A binder for this site has to satisfy opposite demands within a small area. The target offers a greasy patch built from an aromatic ring, a leucine and several alanines, and around it lie acidic residues on one side and arginines on the other. A good partner must fill the patch with something nonpolar while placing positive charge against the acids and negative charge against the arginines. A misplaced charge meets its own kind, and a misplaced greasy group is left against polar surface.

The target is a DUF7673 domain-containing protein from Rhodanobacter, and the sequence shown may be only one domain of it. The binder is a nanobody, numbered here sequentially along its chain, not by an antibody scheme.

Target sequence: MAIPDLSVIISAPAEHDPTQPTPEELAAMHHLAEVALGNSGQASRCANFLLAWADADSFGAYDPTDIWACDPTVIRDTVTVFGLIARVSECPELLDPTIRDELAAIATKWRR

Starting nanobody: EVQLVESGGGLVQAGGSLRLSCAASGSISSAIRVGWYRQAPGKQRVVVASITKRGYKKYSNSVKGRFTISRDNAKNTVYLQMNSLKPEDTAVYYCWLLDTDFRDYWGQGTQVTVSS

This is the structural model for those sequences.
């Protein structure tokens, strides 16, 4: 199936509020949380990333080489979310309150 | 369970200042975030300011440059210094704490009223 115009698909609406997550960034956050709650070998690596964003002092720092052991979709989503972190400089539960239950479950599953 | 008690609210003229305090029954040094929310009549409760364990402060755009959040771990207290107050700052202000289980704790709230 031909994609009618990649520039239209890649060019998200120009009027997006830069202080808010885009739909793609929100989807990436939630996909990483879903993976972190699963049983795959990359689950702990997604958890490390999200929990470090929430509070590295309490949960530990993220090792960026964790990305080497992740599937391409997780790699893309991690990069997407890191861009969001850099752009808005805000904690995940304040950007999207709906991720908070997932973060609580992730913390319970992966807390040392 | 953490209990939070606010003080320092009241009535003030526009342009004035108030300092809110929040005393916590548990240690605030272990909290992920502590801060202040406010709820104006007929509006949803919204974040005003927060401070992380490491001391990073964040403010809503409507209060940036006028309000200052701080914490005193020795006194187990969080403060909000509110300067250049405007009538739109009128609200009930709530102290807030988020723990490492991502559980919220809220104070009872303190009324701040800014007359024009």
């Amino acid at each position: 199936m031909a994609i009618p115009d990649l520039s239209v698909i890649i060019s998200a609406p120009a009027e997006h509020d830069p202080t808010q997550p885009t739909p793609e960034e929100l989807a990436a956050m939630h996909h990483l949380a879903e993976v972190a709650l699963g049983n795959s070998g990359q689950a702990s690596r997604c958890a490390n990333f999200l929990l470090a964003w929430a509070d590295a002092d309490s949960f530990g720092a993220y090792d960026p080489t964790d990305i080497w052991a992740c599937d391409p979709t997780v790699i893309r989503d991690t990069v997407t979310v890191f861009g969001l972190i850099a752009r808005v400089s805000e904690c995940p539960e304040l950007l999207d309150p709906t991720i908070r239950d997932e973060l609580a479950a992730i913390a319970t599953k992966w807390r040392r | 369970e953490v209990q939070l008690v606010e003080s320092g609210g009241g009535l003030v003229q526009a342009g004035g200042s108030l300092r809110l305090s929040c005393a916590a029954s548990g240690s605030i040094s272990s909290a992920i975030r502590v801060g202040w929310y406010r709820q104006a009549p007929g509006k949803q409760r919204v974040v005003v300011a927060s401070i992380t364990k490491r001391g990073y402060k964040k403010y809503s755009n409507s209060v940036k440059g006028r309000f200052t959040i701080s914490r005193d771990n020795a006194k187990n207290t969080v403060y909000l210094q509110m300067n250049s107050l405007k009538p739109e700052d009128t609200a009930v202000y709530y102290c807030w704490l988020l723990d490492t289980d991502f559980r919220d704790y809220w104070g009872q709230g303190t009324q701040v009223t800014v007359s024009s």

On the target, D55, D57, E90 and E93 supply the negative charge, R100 and R111 the positive charge, and F59, L103, A104 and A107 much of the nonpolar surface. Most of these sit in helices; D55, E90 and R111 are in loops. The starting nanobody sets F102, in CDR3, on the greasy patch. Its D101 and D104 pair with the target's R111 and R100, while R33 in CDR1 and R54 in CDR2 face the acids.

Every verdict on binding below comes from a computed judgment of a modelled interface; the structures are models too, and nothing here has been measured.

## R to G at position 33

R33 sits in CDR1, where it forms salt bridges with the target's E90 and E93 and rests against C91 and L94. The mutation to G removes the whole side chain. Due to R33G, the interaction is predicted to be undermined, by a plain margin, and the working design stays as it was. G33 has no lasting contact with the target. Elsewhere, the binder's K53 picks up a salt bridge with D55, which evidently does not make up the difference. The likely reason is the loss of a positive charge between two acids.

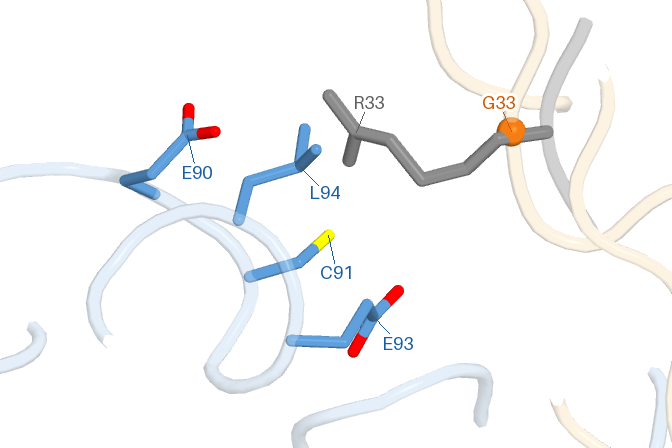
Close-up of R33G, with the old side chain in gray, the new residue in orange and the target's E90, C91, E93 and L94 in blue. Dashes in these pictures mark polar contacts in a single prediction; the text goes by what most predictions agree on, which may be fewer bonds.

## D to L at position 101, with F to V at position 102

Both residues are in CDR3. D101 forms a salt bridge with the target's R111, and F102 covers a broad nonpolar surface including F59, L103, A104 and A107. This design replaces the acid with L and the aromatic ring with the smaller V. Binding to the target after the two mutations is, tentatively, predicted to be much reduced, so neither is kept. The model does not settle on a reliable arrangement, so the new contacts cannot be read. Losing a charge and shrinking a large nonpolar group could each plausibly hurt, but this design cannot separate them.

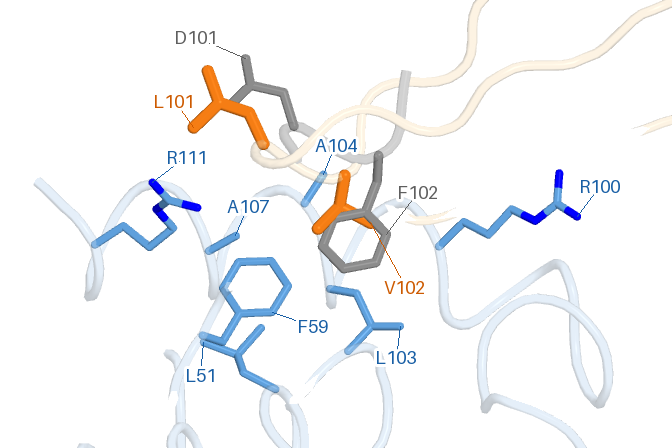
Close-up of D101L and F102V beside the target's F59, R100, L103, A104 and R111.

## F to D at position 102

Here F102 changes alone, from the working design in which it lies across F59, L103, A104, A107 and neighbouring target residues. D is small and negatively charged. F102D appears strongly detrimental to binding in the prediction, and the working design keeps its F. No trustworthy placement emerges for D102. The probable cause is simple: a charged group is poorly suited to a nonpolar patch.

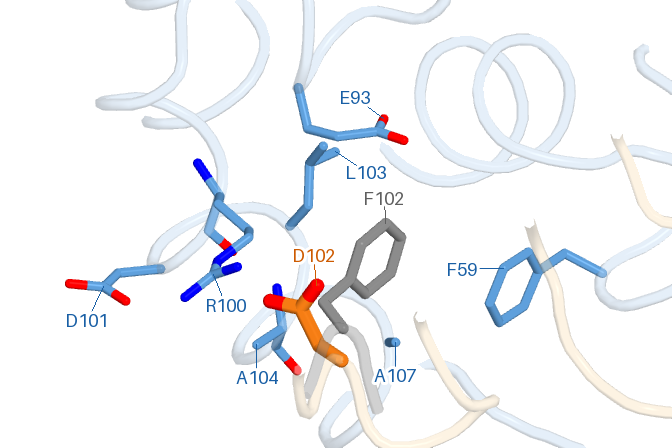
Close-up of F102D, with the variant laid onto the earlier design's pose, near the target's F59, R100, L103 and A104.

## L to P at position 98, with T to R at position 100

L98 sits early in CDR3 and rests on the target's E93. T100 touches F59, and its backbone hydrogen-bonds to R111. The mutations bring in a rigid P and a long, positively charged R. The predicted effect of the pair on binding, judged against the working design, is a large reduction, and both are dropped. With no dependable model of the complex, the contacts offer no explanation. One possibility is that P restricts the loop's shape, but the contribution of R100 on the binder cannot be told apart from it.

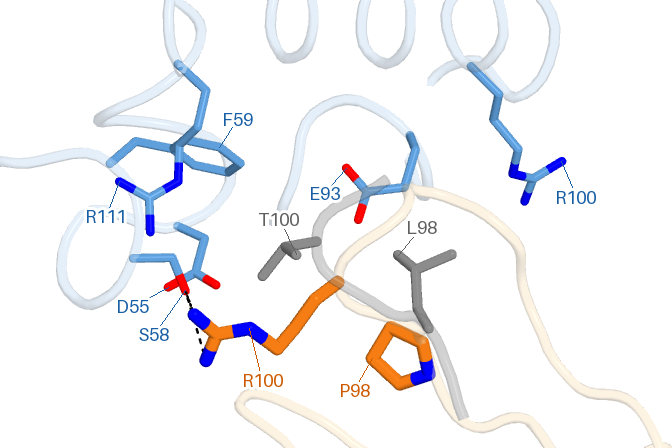
Close-up of L98P and T100R near the target's F59, E93, R100 and R111.

## T to M at position 100, with D to Y at position 101

The same stretch of CDR3 is altered differently here. T100 again starts with its contact to the target's F59 and its backbone hydrogen bond to R111, and D101 with its salt bridge to R111. Despite the mutations to M and Y, the interaction is predicted to be essentially undisturbed; with no gain, the working design is left unchanged. M100 lies against the target's S58 and F59, while Y101 makes only slight contact with A104 and T108. The backbone of F102 also gains a hydrogen bond to R100. These new contacts may offset the lost salt bridge, though the design does not show which mutation matters more.

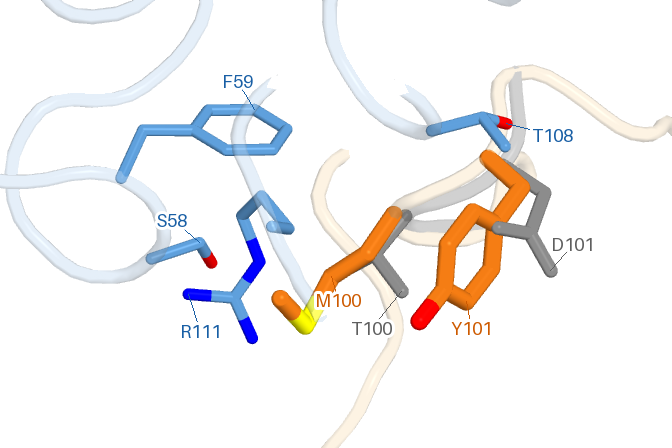
Close-up of T100M and D101Y near the target's S58, F59, T108 and R111.

## F to M at position 102

F102 still covers the target's nonpolar patch, touching F59, L103, A104 and A107 among others. M is also nonpolar and fairly long, but it is flexible and has no ring. Binding to the target after F102M is, tentatively, predicted to be far weaker, and F102 is retained. The modelled complex is too uncertain to assign contacts to M102. A reasonable inference is that greasiness alone is not enough here and that the flat, rigid ring matters.

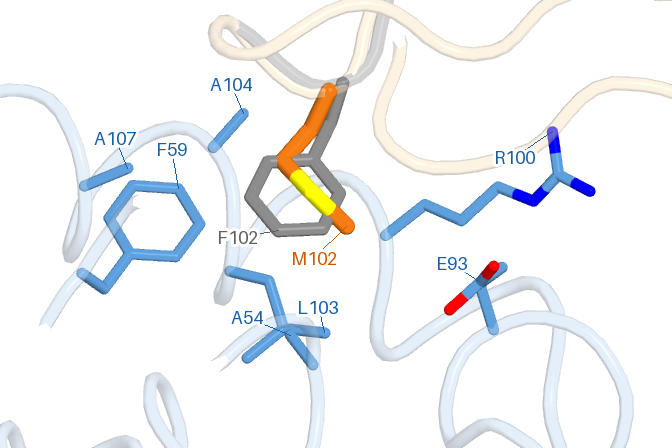
Close-up of F102M near the target's F59, R100, L103, A104 and A107.

## D to R at position 101, with D to N at position 104

In the working design these two CDR3 acids each hold a target arginine: D101 pairs with R111, and D104 with R100. The first mutation reverses the charge, and the second removes it while keeping a similar size. Together they appear detrimental to binding in the prediction, by a plain margin, and are not carried forward. R101 now sits near the target's R111, like charge facing like, and N104 only grazes R100. The backbone hydrogen bond from T100 to R111 is gone as well. Weaker charge pairing is the likely reason, with the two contributions unseparated.

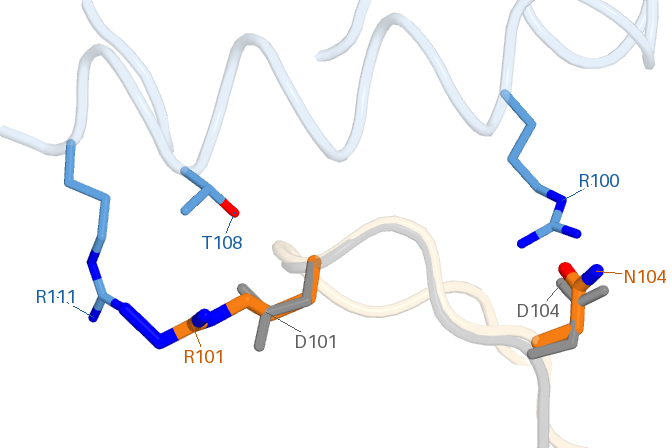
Close-up of D101R and D104N near the target's R100, T108 and R111.

## L to R at position 98

L98 rests on the target's E93, a nonpolar side chain against an acid. The mutation gives this position a long, positively charged side chain. The predicted effect of L98R on binding, judged against the working design, is a plain improvement, and R98 is carried forward. R98 forms a salt bridge with E93 while also lying close to R100, an unfavourable neighbour of like charge. F102 shifts its contacts slightly, leaving A54, touching E93 and gaining a backbone hydrogen bond to R100. The gain probably comes from answering E93's charge.

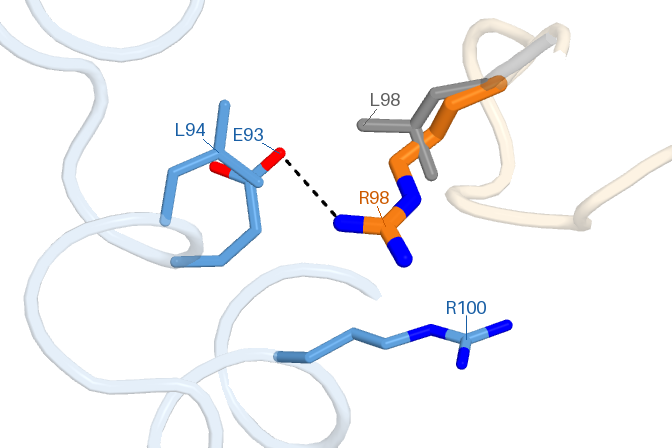
Close-up of L98R near the target's E93, L94 and R100.

## I to F at position 32, with R to Y at position 54

I32 in CDR1 rests on the target's D55, and R54 in CDR2 forms a salt bridge with D57. The mutations put an aromatic ring at each position and remove the positive charge at 54. Due to I32F and R54Y, the interaction is predicted to be severely undermined, and the working design, with R98, stands. The new complex has no reliable model, so the contacts do not say why. Extra bulk at 32 and lost charge at 54 are both possible contributors.

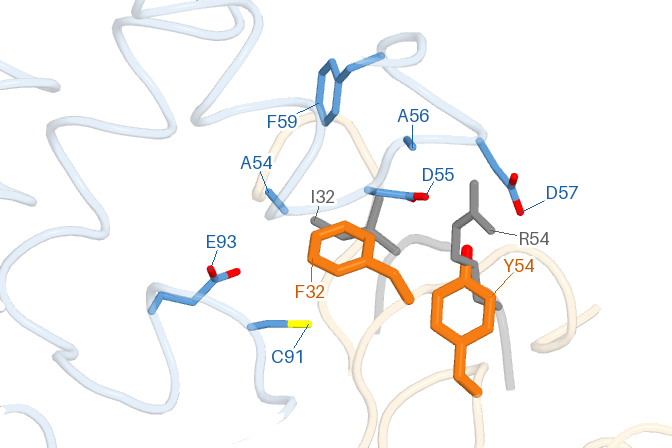
Close-up of I32F and R54Y near the target's D55, D57, F59 and C91.

## F to G at position 102, with D to T at position 104

In the working design F102 touches the target's F59, E93, L103 and A104, and its backbone hydrogen-bonds to R100. D104 forms a salt bridge with the same R100. G removes the ring entirely, and T replaces the acid with a small, uncharged group. Binding to the target after both mutations is, tentatively, predicted to be much reduced, and both original residues stay. No firm placement is available for the altered loop. Both an emptied nonpolar contact and a lost charge pair would be expected to cost something, in unknown proportion.

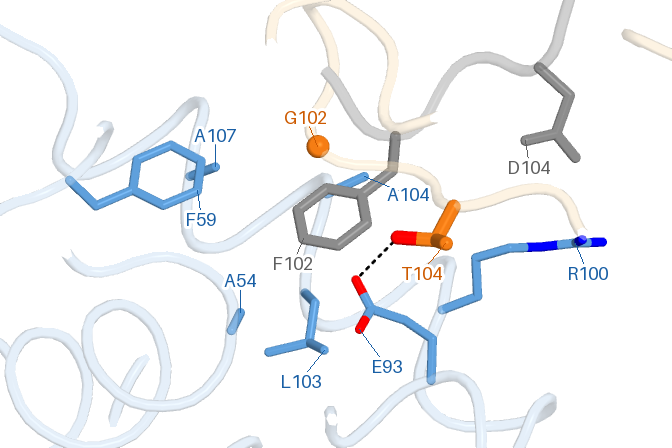
Close-up of F102G and D104T near the target's F59, E93, R100, L103 and A104.

## F to W at position 102

This mutation keeps an aromatic side chain on the target's F59, L103 and A104 but makes it larger. F102W appears strongly detrimental to binding in the prediction, so F102 remains in the working design. The model gives no settled contacts for W102. Since W is both aromatic and nonpolar, its greater size is the likeliest problem, suggesting limited room around this patch.

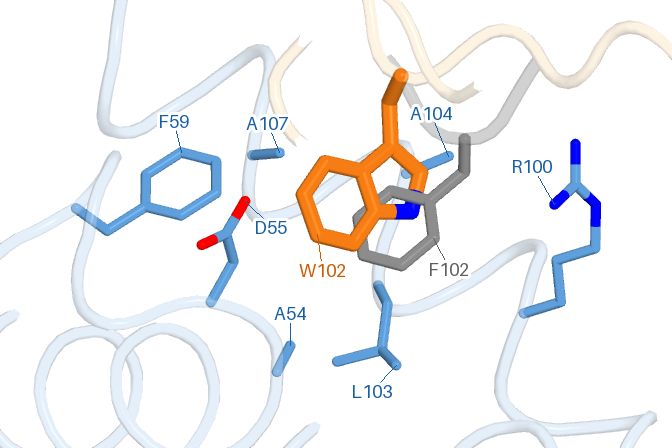
Close-up of F102W near the target's F59, R100, L103, A104 and A107.

## I to L at position 32, with Y to F at position 56

I32 rests on the target's D55; Y56, in CDR2, has no lasting contact with the target. The mutations are conservative: L rearranges the same nonpolar bulk, and F removes a hydroxyl. The predicted effect of the pair on binding, judged against the working design, is a plain improvement, and both are carried forward. L32 touches F59 as well as D55, while F56 still makes no steady contact. R54 loses its salt bridge with D57, and T100 its contact with F59. The added nonpolar contact at 32 may help, but the pair cannot be split.

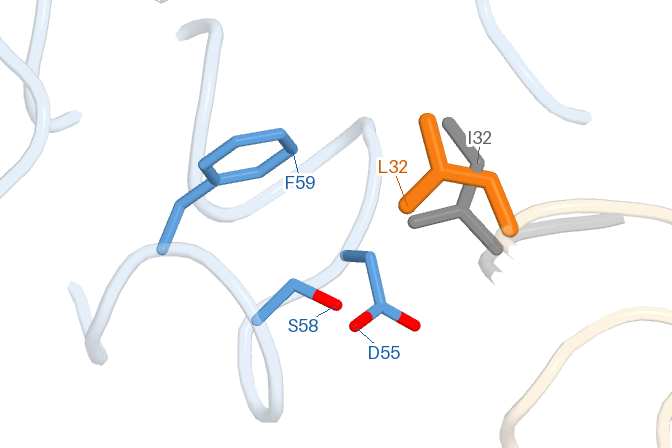
Close-up of I32L near the target's D55, S58 and F59.

## F to W at position 56, with K to S at position 58

Both positions are in CDR2. F56 does not steadily touch the target, whereas K58 lies against E90. The design enlarges the ring at 56 and exchanges the long, charged K for a short, polar S. Due to F56W and K58S, the interaction is predicted to be reinforced, by a plain margin, and both enter the working design. S58 on the binder hydrogen-bonds to the target's E90, and W56 remains without a steady contact. The new hydrogen bond may contribute, but the contacts do not reveal what W56 adds, if anything.

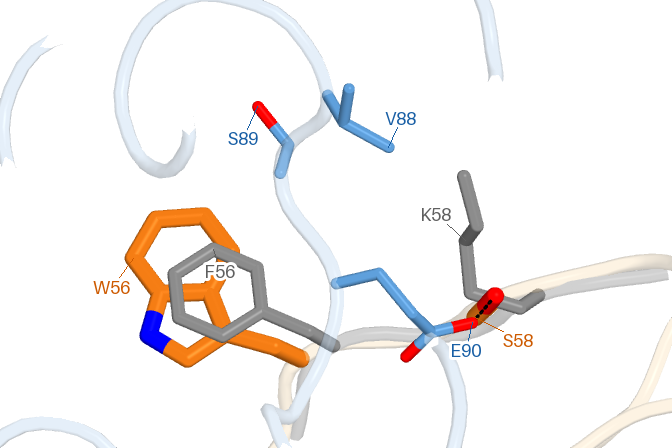
Close-up of F56W and K58S near the target's V88, S89 and E90.

## D to N at position 104

D104 pairs with the target's R100. N is nearly the same size but carries no charge, and here it is the only mutation. Binding to the target after D104N is, tentatively, predicted to be far weaker, and D104 is kept. The whole pose shifts: N104 hydrogen-bonds to E93 and lies on L94, while R33 gives up its hydrogen bond to the backbone of A54 for a salt bridge with D55. The likely reason is that R100 needs a negative partner, which N cannot supply.

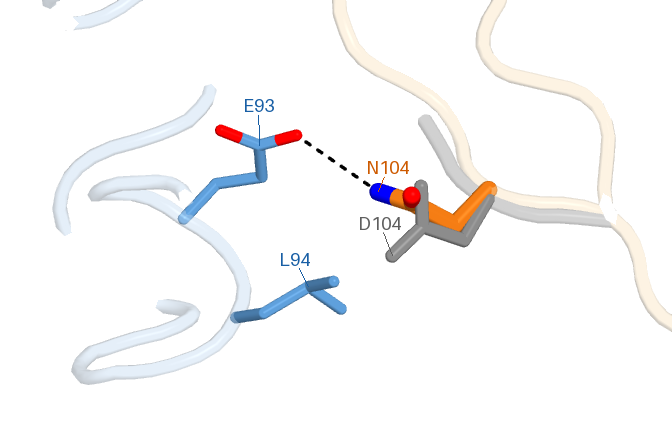
Close-up of D104N, with the old binder laid onto the new pose, near the target's E93 and L94.

## D to G at position 101

D101 forms its salt bridge with the target's R111, and G removes both the charge and the side chain. D101G appears detrimental to binding in the prediction, by a plain margin, and the working design keeps D101. G101 only brushes A104, and the backbone hydrogen bonds from T100 to R111 and from F102 to R100 both disappear. The lost salt bridge alone is an incomplete explanation, because the earlier M100 and Y101 pair also lacked it without a predicted penalty. G's flexibility may add to the cost by loosening the loop.

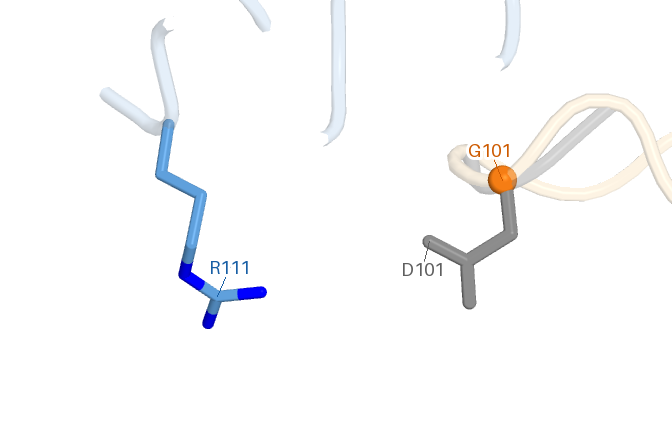
Close-up of D101G near the target's R111.

## R to K at position 54, with R to V at position 98

R54 lies against the target's D57, and R98 forms its salt bridge with E93 despite being near R100. K preserves the positive charge at 54; V removes it at 98. The predicted effect of the pair on binding, judged against the working design, is a plain reduction, and neither is adopted. K54 still rests on D57, but V98 has no steady contact, although F102 regains A54. The loss of charge opposite E93 is the more visible change, though a cost from K54 cannot be excluded.

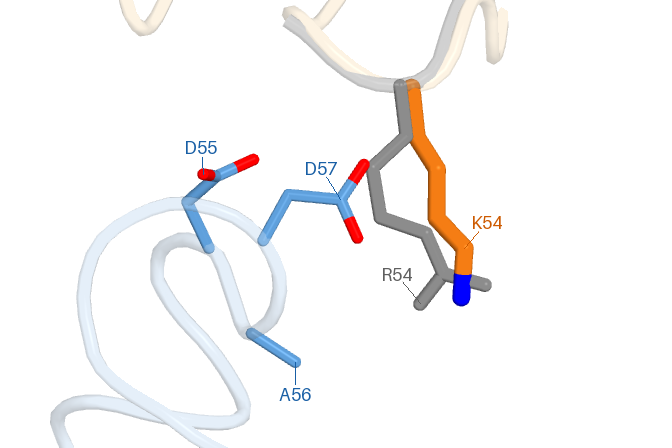
Close-up of R54K near the target's D55, A56 and D57.

## T to L at position 52

T52, in CDR2, makes only glancing contact with the target's C91. L is larger and nonpolar. Due to T52L, the interaction is predicted to be undermined, by a plain margin, and T52 stays. Yet L52 rests more firmly on C91, and R98 gains contact with R100. The contacts therefore do not explain the result.

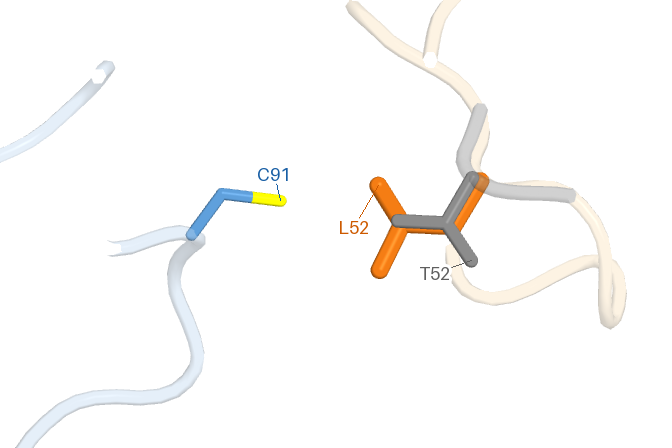
Close-up of T52L near the target's C91.

The best design overall is the one carrying L32, W56, S58 and R98. It is predicted to bind far better than the starting nanobody, with a confidently modelled interface.

Final nanobody: EVQLVESGGGLVQAGGSLRLSCAASGSISSALRVGWYRQAPGKQRVVVASITKRGWKSYSNSVKGRFTISRDNAKNTVYLQMNSLKPEDTAVYYCWLRDTDFRDYWGQGTQVTVSS

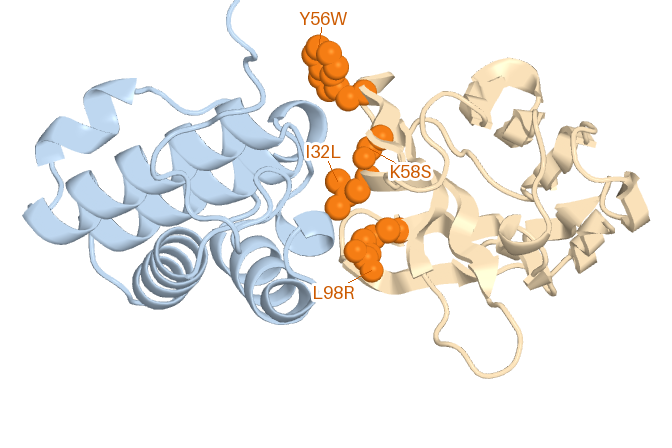
The whole final complex, with the target in pale blue, the binder in pale orange and the side chains that differ from the start as orange spheres.

## What this target wants from a binder

The predictions favor a CDR3 built around F102. Its ring covers the target's F59, L103 and A104, and every replacement tried, whether smaller, charged, flexible or larger, comes out far worse, though two of those designs carried a second mutation. The advice is to keep F and vary its surroundings.

Beside it, the predictions favor an acid at 104 to meet the target's R100; N alone is costly even at nearly the same size. An acid at 101 suits R111, and G there is unfavourable, but Y together with M100 is tolerated, so this position has some freedom.

Against the target's acids, positive charge is favored. R98 answers E93 better than L does, even with R100 nearby, and R33 is preferred to G. R54 lies on D57, but its separate value is unresolved, because it was only changed alongside other residues.

Around the edge, L32 with a ring at 56, and then W56 with S58, accompany predicted gains. L32 touches D55 and F59, and S58 hydrogen-bonds to E90, but these mutations came in pairs, so their individual credit remains open. T52 is best left alone on present evidence.

What the predictions advise against is removing charge opposite R100 or E93, placing positive charge near R111, and altering the ring on the nonpolar patch. They also caution against judging a mutation by added contact alone: L52 touches more of the target than T52 and still fares worse.